The binding site on ClpS, the bacterial adapter protein of the ATP-dependent Clp protease, mixes two kinds of chemistry. Aspartates and glutamates lie among methionines, tyrosines and histidines, so a binder has to cover nonpolar surface without leaving nearby charges buried and unpaired. All structures and changes in binding described here are computed, not measured.

Target: MSGLKDSGVMETTREKQKQALKPPRKYKVILNNDDYTPMDFVIEVLMKFFNMDSERATDVMYRVHHEGRAVCGIYPADIAYTKVEQVNRFARDNEHPLLCSCEQE

Starting binder: QSEEEEIREMMEMFESDYIRKSRKREEYLRRRRRRRGHNRRRRRRPAVSEEALSEYLRLMYRFVRRLLRRRQ

Computed backbone of the complex, before any changes:
Amino acid sequence: MSGLKDSGVMETTREKQKQALKPPRKYKVILNNDDYTPMDFVIEVLMKFFNMDSERATDVMYRVHHEGRAVCGIYPADIAYTKVEQVNRFARDNEHPLLCSCEQE
Amino acid sequence: QSEEEEIREMMEMFESDYIRKSRKREEYLRRRRRRRGHNRRRRRRPAVSEEALSEYLRLMYRFVRRLLRRRQ
Repeated sequence: MSGLKDSGVMETTREKQKQALKPPRKYKVILNNDDYTPMDFVIEVLMKFFNMDSERATDVMYRVHHEGRAVCGIYPADIAYTKVEQVNRFARDNEHPLLCSCEQE
Repeated sequence: QSEEEEIREMMEMFESDYIRKSRKREEYLRRRRRRRGHNRRRRRRPAVSEEALSEYLRLMYRFVRRLLRRRQ
């Protein structure tokens, strides 16, 4: 029992919830299909930003094309957001509307 | 035999997709230039360059070949 430990119990319980009961949040980083971005650019993005070899990048590009979107990787929140920003900036610098997004796993 | 046919079909898809998207991008850029009130200054962009298409297809062929070689 730990009711009297207001700060101790509540903070200990909250700290355990923050540390033990809250698994590390993972985010899917996703590429979305569009009718403008060339397929070789998608492959380049996958290899450059998601550490894929050409075979896997080609497979994932194919999924983006046929299924409309595909998961490129699963990362902790800060890494996922960084990937999204980097990919979208890279795409815009190359005048492509390719959209990278993320969502919680 | 069927591997060669699979490669040919994939390359045909890549080619048609590239041409279609190149045309859409050219139309988008033309519309953007028209909205700004002139469309002559930047008319040096061909819709589909034979050289660019050829280079694109050579690249895509290498990707497909690597994919198929991995199965070995």

The binder is a 72-residue minibinder that meets the target with two helices. Each design is made from, and compared with, the best one so far, called the parent.

## Design 1: D17W/L59N/M60H

Binder Asp17, in helix 1, rests against target Met39. In helix 2, Met60 lies on target Met61 and Leu59 has no lasting contact. Once D17W/L59N/M60H is made, the predicted interaction is badly undermined, and no reliable bound structure emerges. A bulky indole or a more polar helix 2 could be responsible, but the edits cannot be separated.

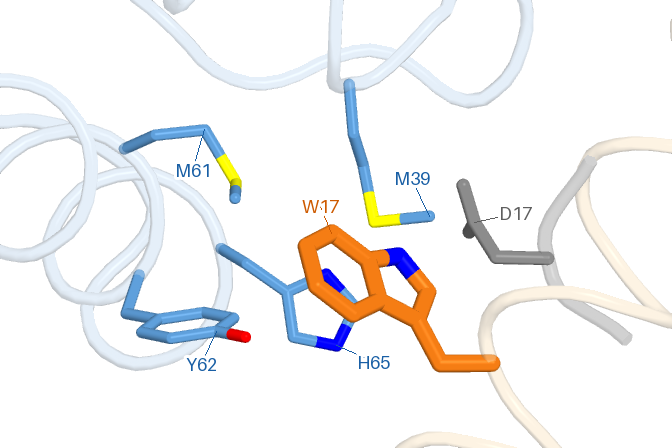
D17W near target Met39, Met61, Tyr62 and His65, with the old side chain gray, the new one orange and target residues blue. These views use one predicted model apiece and draw its polar contacts as dashes; the text follows the consensus of the predictions, so the two can differ.

## Design 2: R66Y

Binder Arg66, in helix 2, lies against target Glu55. If we introduce R66Y, we see far looser predicted binding, with the binder's placement uncertain. A neutral ring is probably a poor substitute for a flexible cation beside a carboxylate.

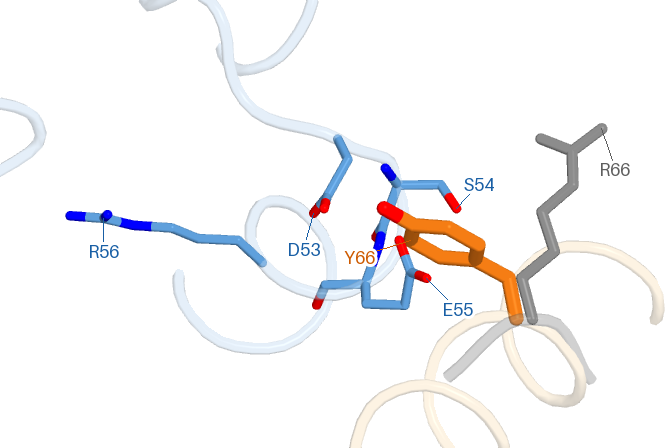
R66Y overlaid on the parent's pose, near target Asp53, Ser54, Glu55 and Arg56.

## Design 3: K21R

Binder Lys21, in helix 1, packs against Asp35 in a target loop. As for K21R, it is predicted to bind about as tightly as the parent, which stays.

Arg21 keeps the Asp35 contact and hydrogen-bonds to target Asn33 and the backbone of Asp34 and Thr37. Binder Arg25 gains a salt bridge to Glu95 but leaves Tyr36, and binder Leu59 meets Ile43. The extra contacts bring no net gain, perhaps because lysine already supplies the charge that matters.

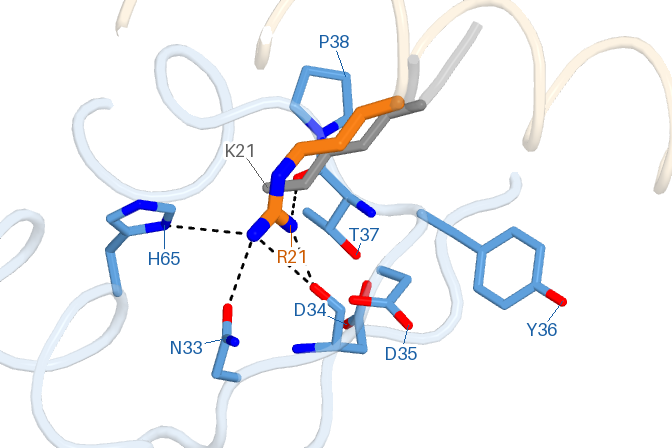
K21R beside target Asn33, Asp34, Asp35, Tyr36, Thr37, Pro38 and His65.

## Design 4: K21M

The same lysine, next to target Asp35, becomes methionine. Bearing K21M, the binder is predicted to bind much less strongly and has no well-defined position on the target. Methionine has similar reach but no charge, which suggests that the acidic loop needs more than a chain to pack against.

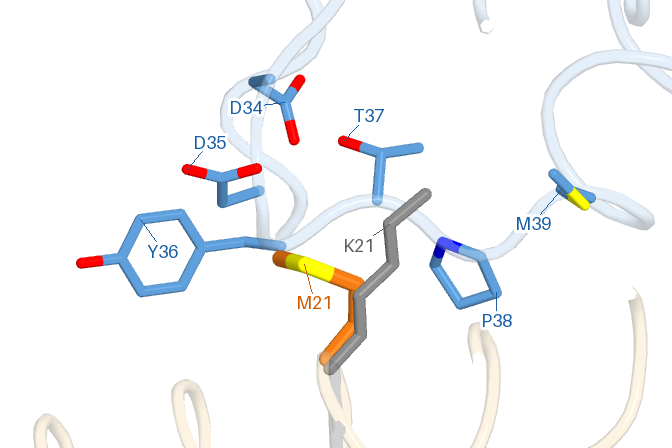
K21M overlaid on the parent's pose, along target Asp34 through Met39.

## Design 5: K21Q

Here glutamine replaces the binder lysine facing target Asp35. The K21Q variant is predicted to associate far less readily than the parent, again without a dependable complex. An amide can donate hydrogen bonds, so polarity alone seems insufficient. Positive charge is the simplest explanation that fits lysine, arginine, methionine and glutamine together.

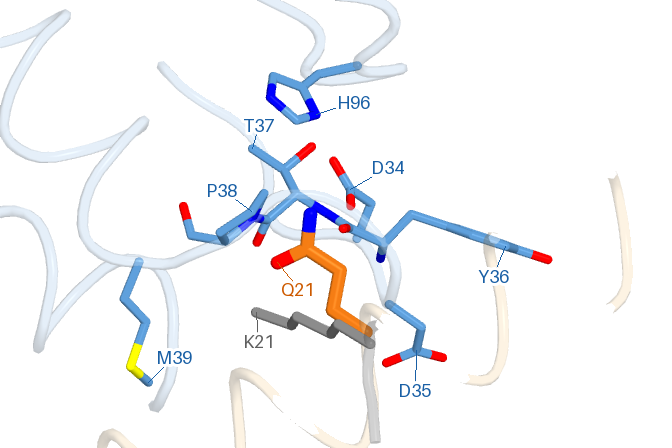
K21Q overlaid on the parent's pose, near target Asp34 through Met39 and His96.

## Design 6: R25Y

Binder Arg25, in helix 1, packs against target Tyr36 and His96 and hydrogen-bonds to the histidine. The R25Y variant is dropped, with much worse predicted binding and no settled pose. Tyrosine probably cannot match arginine's flexible reach and multiple donors between these loops, and it removes a charge near target Glu95.

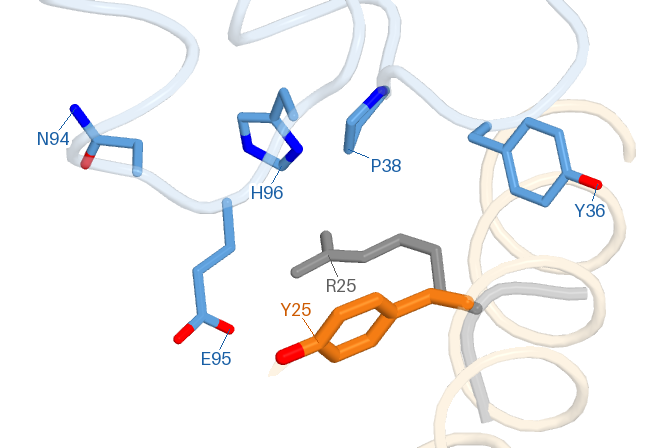
R25Y overlaid on the parent's pose, among target Tyr36, Pro38, Asn94, Glu95 and His96.

## Design 7: R70A

Binder Arg70, near the end of helix 2, has no persistent target contact. Once R70A is made, the modelled interaction is severely weakened and the binder cannot be placed reliably. The contacts do not explain this, though longer-range attraction to the acidic surface may matter.

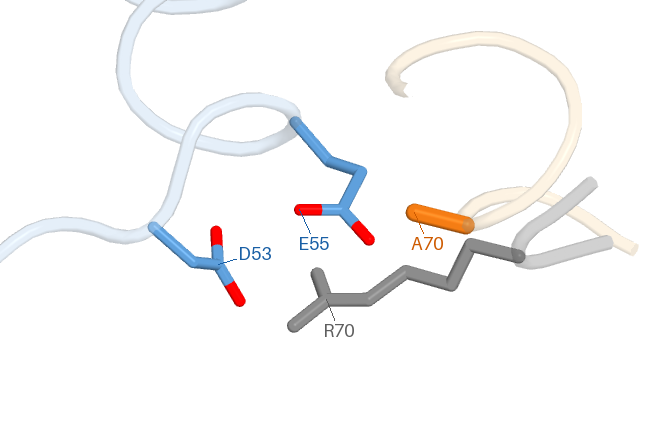
R70A overlaid on the parent's pose, near target Asp53 and Glu55.

## Design 8: F63V/R66Q/R70P

In binder helix 2, Phe63 grazes target Thr58, Arg66 lies against Glu55, and Arg70 makes no regular contact. If we introduce F63V/R66Q/R70P, we see much looser predicted binding and no trustworthy complex. The edits together remove a ring and two positive charges and add a helix-breaking proline, any of which could contribute.

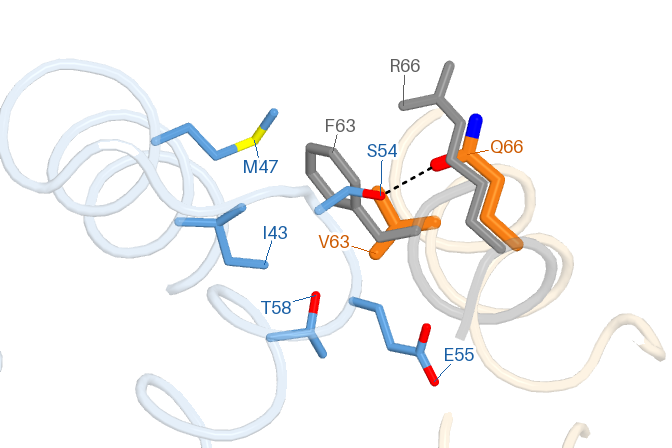
F63V and R66Q near target Ile43, Met47, Ser54, Glu55 and Thr58.

## Design 9: R20Y

Binder Arg20, in helix 1, only brushes target Asp35. With R20Y, the binder is predicted to hold the target more loosely, and its pose is uncertain. Even a peripheral cation may help beside this acidic loop.

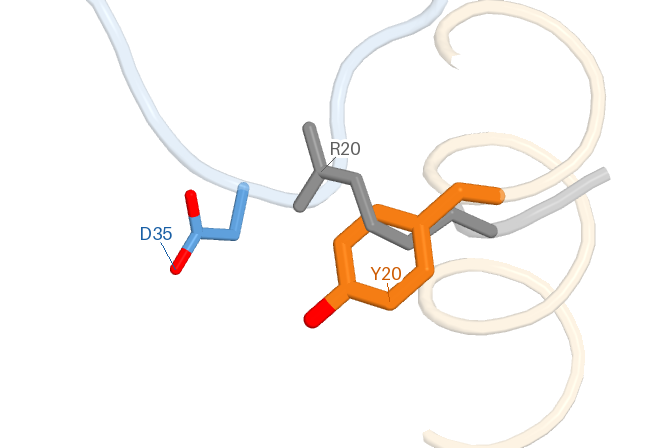
R20Y beside target Asp35.

## Design 10: M13R

Binder Met13, in helix 1, makes glancing contact with target Tyr62 and His66. Bearing M13R, the binder is predicted to bind more strongly, and it becomes the parent.

Arg13 itself has no stable target contact, while target Met39 now meets binder Lys21 instead of Asp17. The gain may be indirect, through added positive charge or a small shift of the helix.

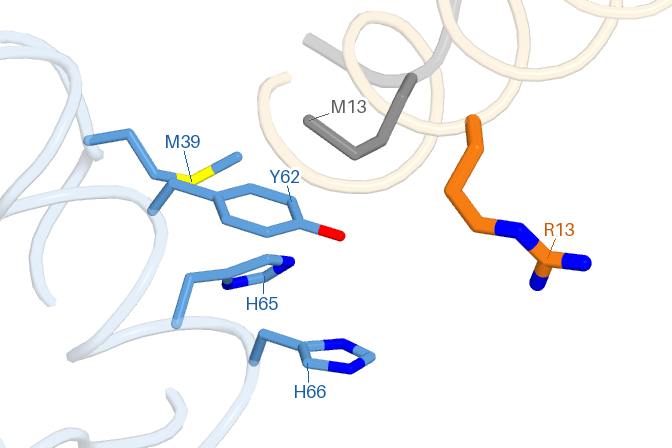
M13R near target Met39, Tyr62, His65 and His66.

## Design 11: R25I/L29F/R70L

In this parent, binder Arg25 packs against target Tyr36, Pro38, Glu95 and His96, and hydrogen-bonds to His96 and the backbone of Asn94 and Glu95. Binder Leu29 rests on Glu95, and Arg70 forms a salt bridge with target Asp59.

The R25I/L29F/R70L variant is predicted to associate far less readily, with no clear binding geometry. Nonpolar side chains cannot replace those polar bonds. That agrees with R25Y and R70A, though no single edit can be blamed here.

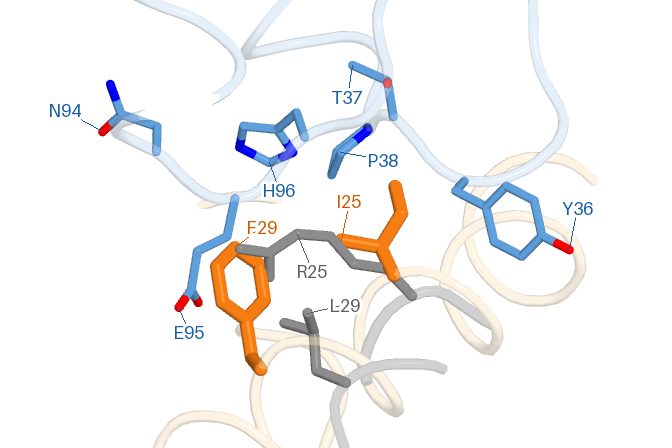
R25I and L29F overlaid on the parent's pose, near target Tyr36 through Pro38 and Asn94 through His96.

## Design 12: D17E

Binder Asp17 now packs against target His65 and hydrogen-bonds to it. The D17E variant is set aside, since it is predicted to bind worse. Glu17 touches His65 and Met39 but lacks the hydrogen bond. The charge is unchanged, so the extra methylene probably moves the carboxylate out of position.

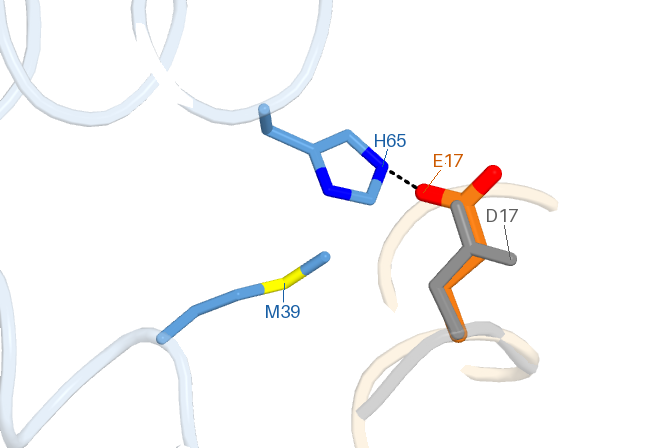
D17E beside target Met39 and His65.

## Design 13: A52S/M60A/R62M

In binder helix 2, Ala52 skims target Asp40, Met60 packs against Thr58 and Met61, and Arg62 has no consistent contact. Once A52S/M60A/R62M is made, the predicted interaction is greatly weakened and no convincing pose remains. Lost methionine packing and lost positive charge are both plausible causes, but neither is tested alone.

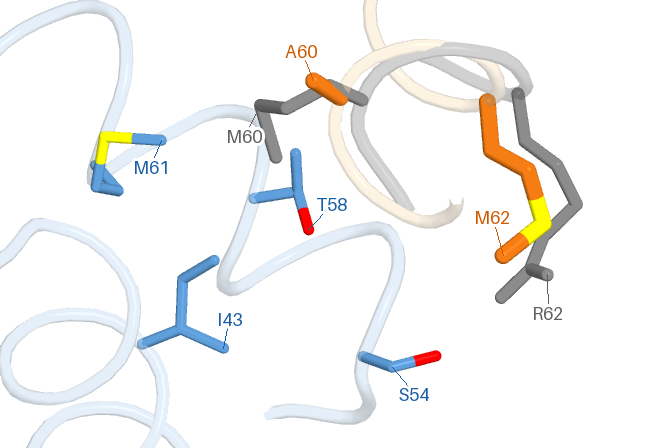
M60A and R62M overlaid on the parent's pose, near target Ile43, Ser54, Thr58 and Met61.

## Design 14: F63Y

Binder Phe63 now lies across Thr58, Asp59 and Tyr62 of a target helix. If we introduce F63Y, we see far looser predicted binding.

Tyr63 hydrogen-bonds to Asp59 but loses Tyr62. Binder Arg66 loses its salt bridge to Asp59, and Arg25 its bond to the Glu95 backbone, while Asp17 regains target Met39. The hydroxyl appears to compete with Arg66 for the carboxylate, so the new hydrogen bond may cost more than it provides.

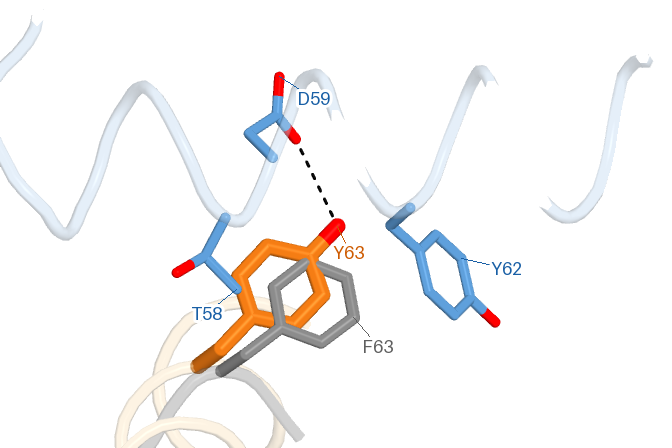
F63Y against target Thr58, Asp59 and Tyr62.

## Design 15: Y56F

Binder Tyr56, in helix 2, packs against target Met39, Asp40 and Ile43. As for Y56F, it is predicted to bind more tightly, and the edit is carried forward.

Phe56 stays on Met39 and Asp40, though the Ile43 contact lapses and binder Lys21 leaves Met39. New contacts therefore do not explain the gain. The tyrosine hydroxyl had no hydrogen bond to the target, so removing it probably makes the ring cheaper to bury.

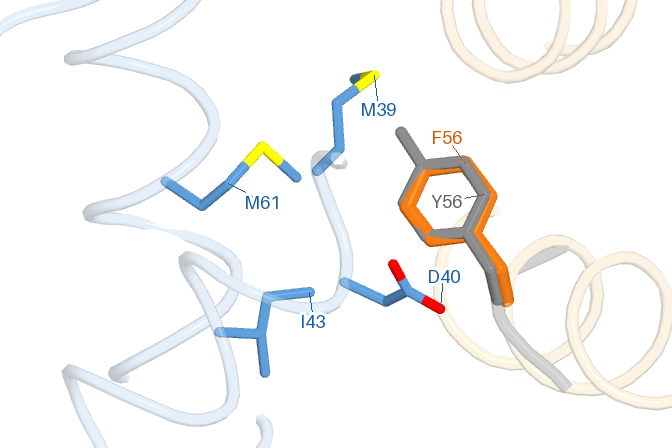
Y56F beside target Met39, Asp40, Ile43 and Met61.

## Design 16: E15R/Y18F/S22H

In binder helix 1, Tyr18 packs against and hydrogen-bonds to target Asp40, while Glu15 and Ser22 have no lasting contacts. Bearing E15R/Y18F/S22H, the binder is predicted to bind more strongly, and all three edits enter the parent.

Phe18 keeps the packing, His22 takes over hydrogen bonding to Asp40 and rests on target Pro38, and Arg15 stays clear of the target. Binder Phe56 reaches Ile43 and Arg66 forms a salt bridge with Glu55. Meanwhile, binder Lys24 loses its salt bridge to Asp35, and Arg25 loses Tyr36 and its bond to the Glu95 backbone. The new partner for Asp40 and the more positive charge may both help, but the credit belongs to the set.

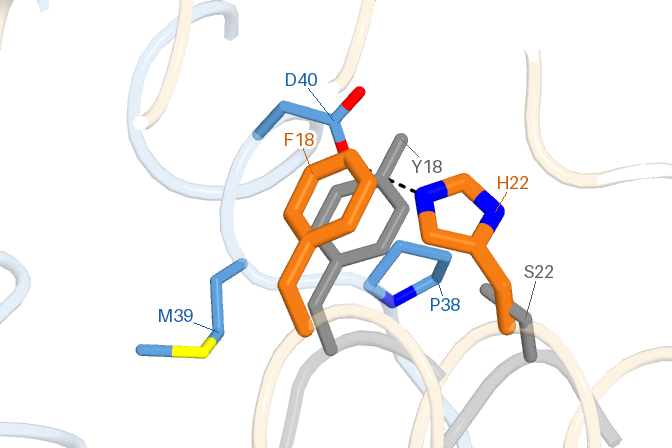
Y18F and S22H beside target Pro38, Met39 and Asp40.

## Design 17: S2T

Binder Ser2, at the start of helix 1, has no steady contact with the target. The S2T variant is predicted to associate about as readily as the parent, which is retained. Thr2 also makes no contact, as expected for a conservative edit far from the interface.

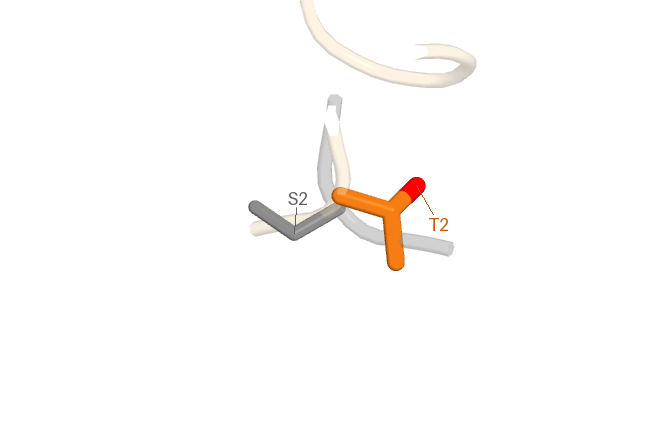
S2T, with no target residue close enough to be drawn.

## What the predictions favor

The best design overall is design 16, which carries M13R/E15R/Y18F/S22H/Y56F. It is predicted to bind far better than the starting binder, with a confidently modelled interface.

Final binder: QSEEEEIREMMERFRSDFIRKHRKREEYLRRRRRRRGHNRRRRRRPAVSEEALSEFLRLMYRFVRRLLRRRQ

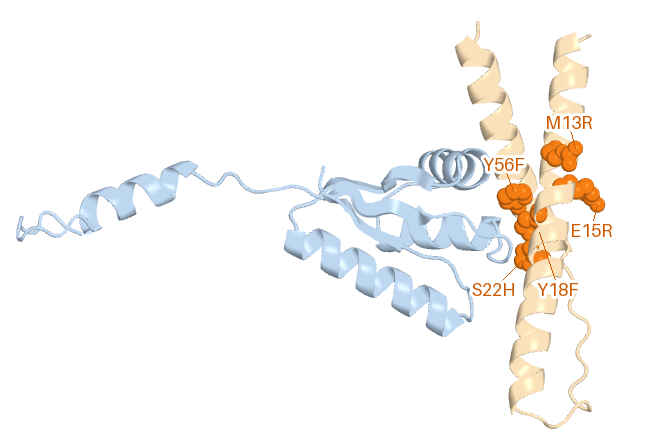
The final complex, with the target pale blue, the binder pale orange and side chains that differ from the start as orange spheres.

On binder helix 1, the predictions favor lysine or arginine at position 21 for the target's Asn33–Asp35 loop, arginine at 25 for Asn94 and His96, and the short aspartate at 17 for His65. Phe18 and His22, introduced together, cover and hydrogen-bond to target Asp40. Binder Phe14, Lys24, Tyr28 and Leu29 add packing, although none is varied alone.

On helix 2, they favor phenylalanine over tyrosine at 56, against target Met39, Ile43 and Met61, and at 63, against Thr58, Asp59 and Tyr62. Binder Met60 packs between these rings on Thr58 and Met61. Binder Arg62 pairs with target Glu55, and Arg66 with both Glu55 and Asp59.

Overall, the modelled target prefers nonpolar packing bordered by positive charge, including peripheral arginines at binder positions 13, 20 and 70. The changes to avoid are neutralizing the cations near its acidic patches, lengthening Asp17, and putting hydroxyls on the rings at 56 and 63.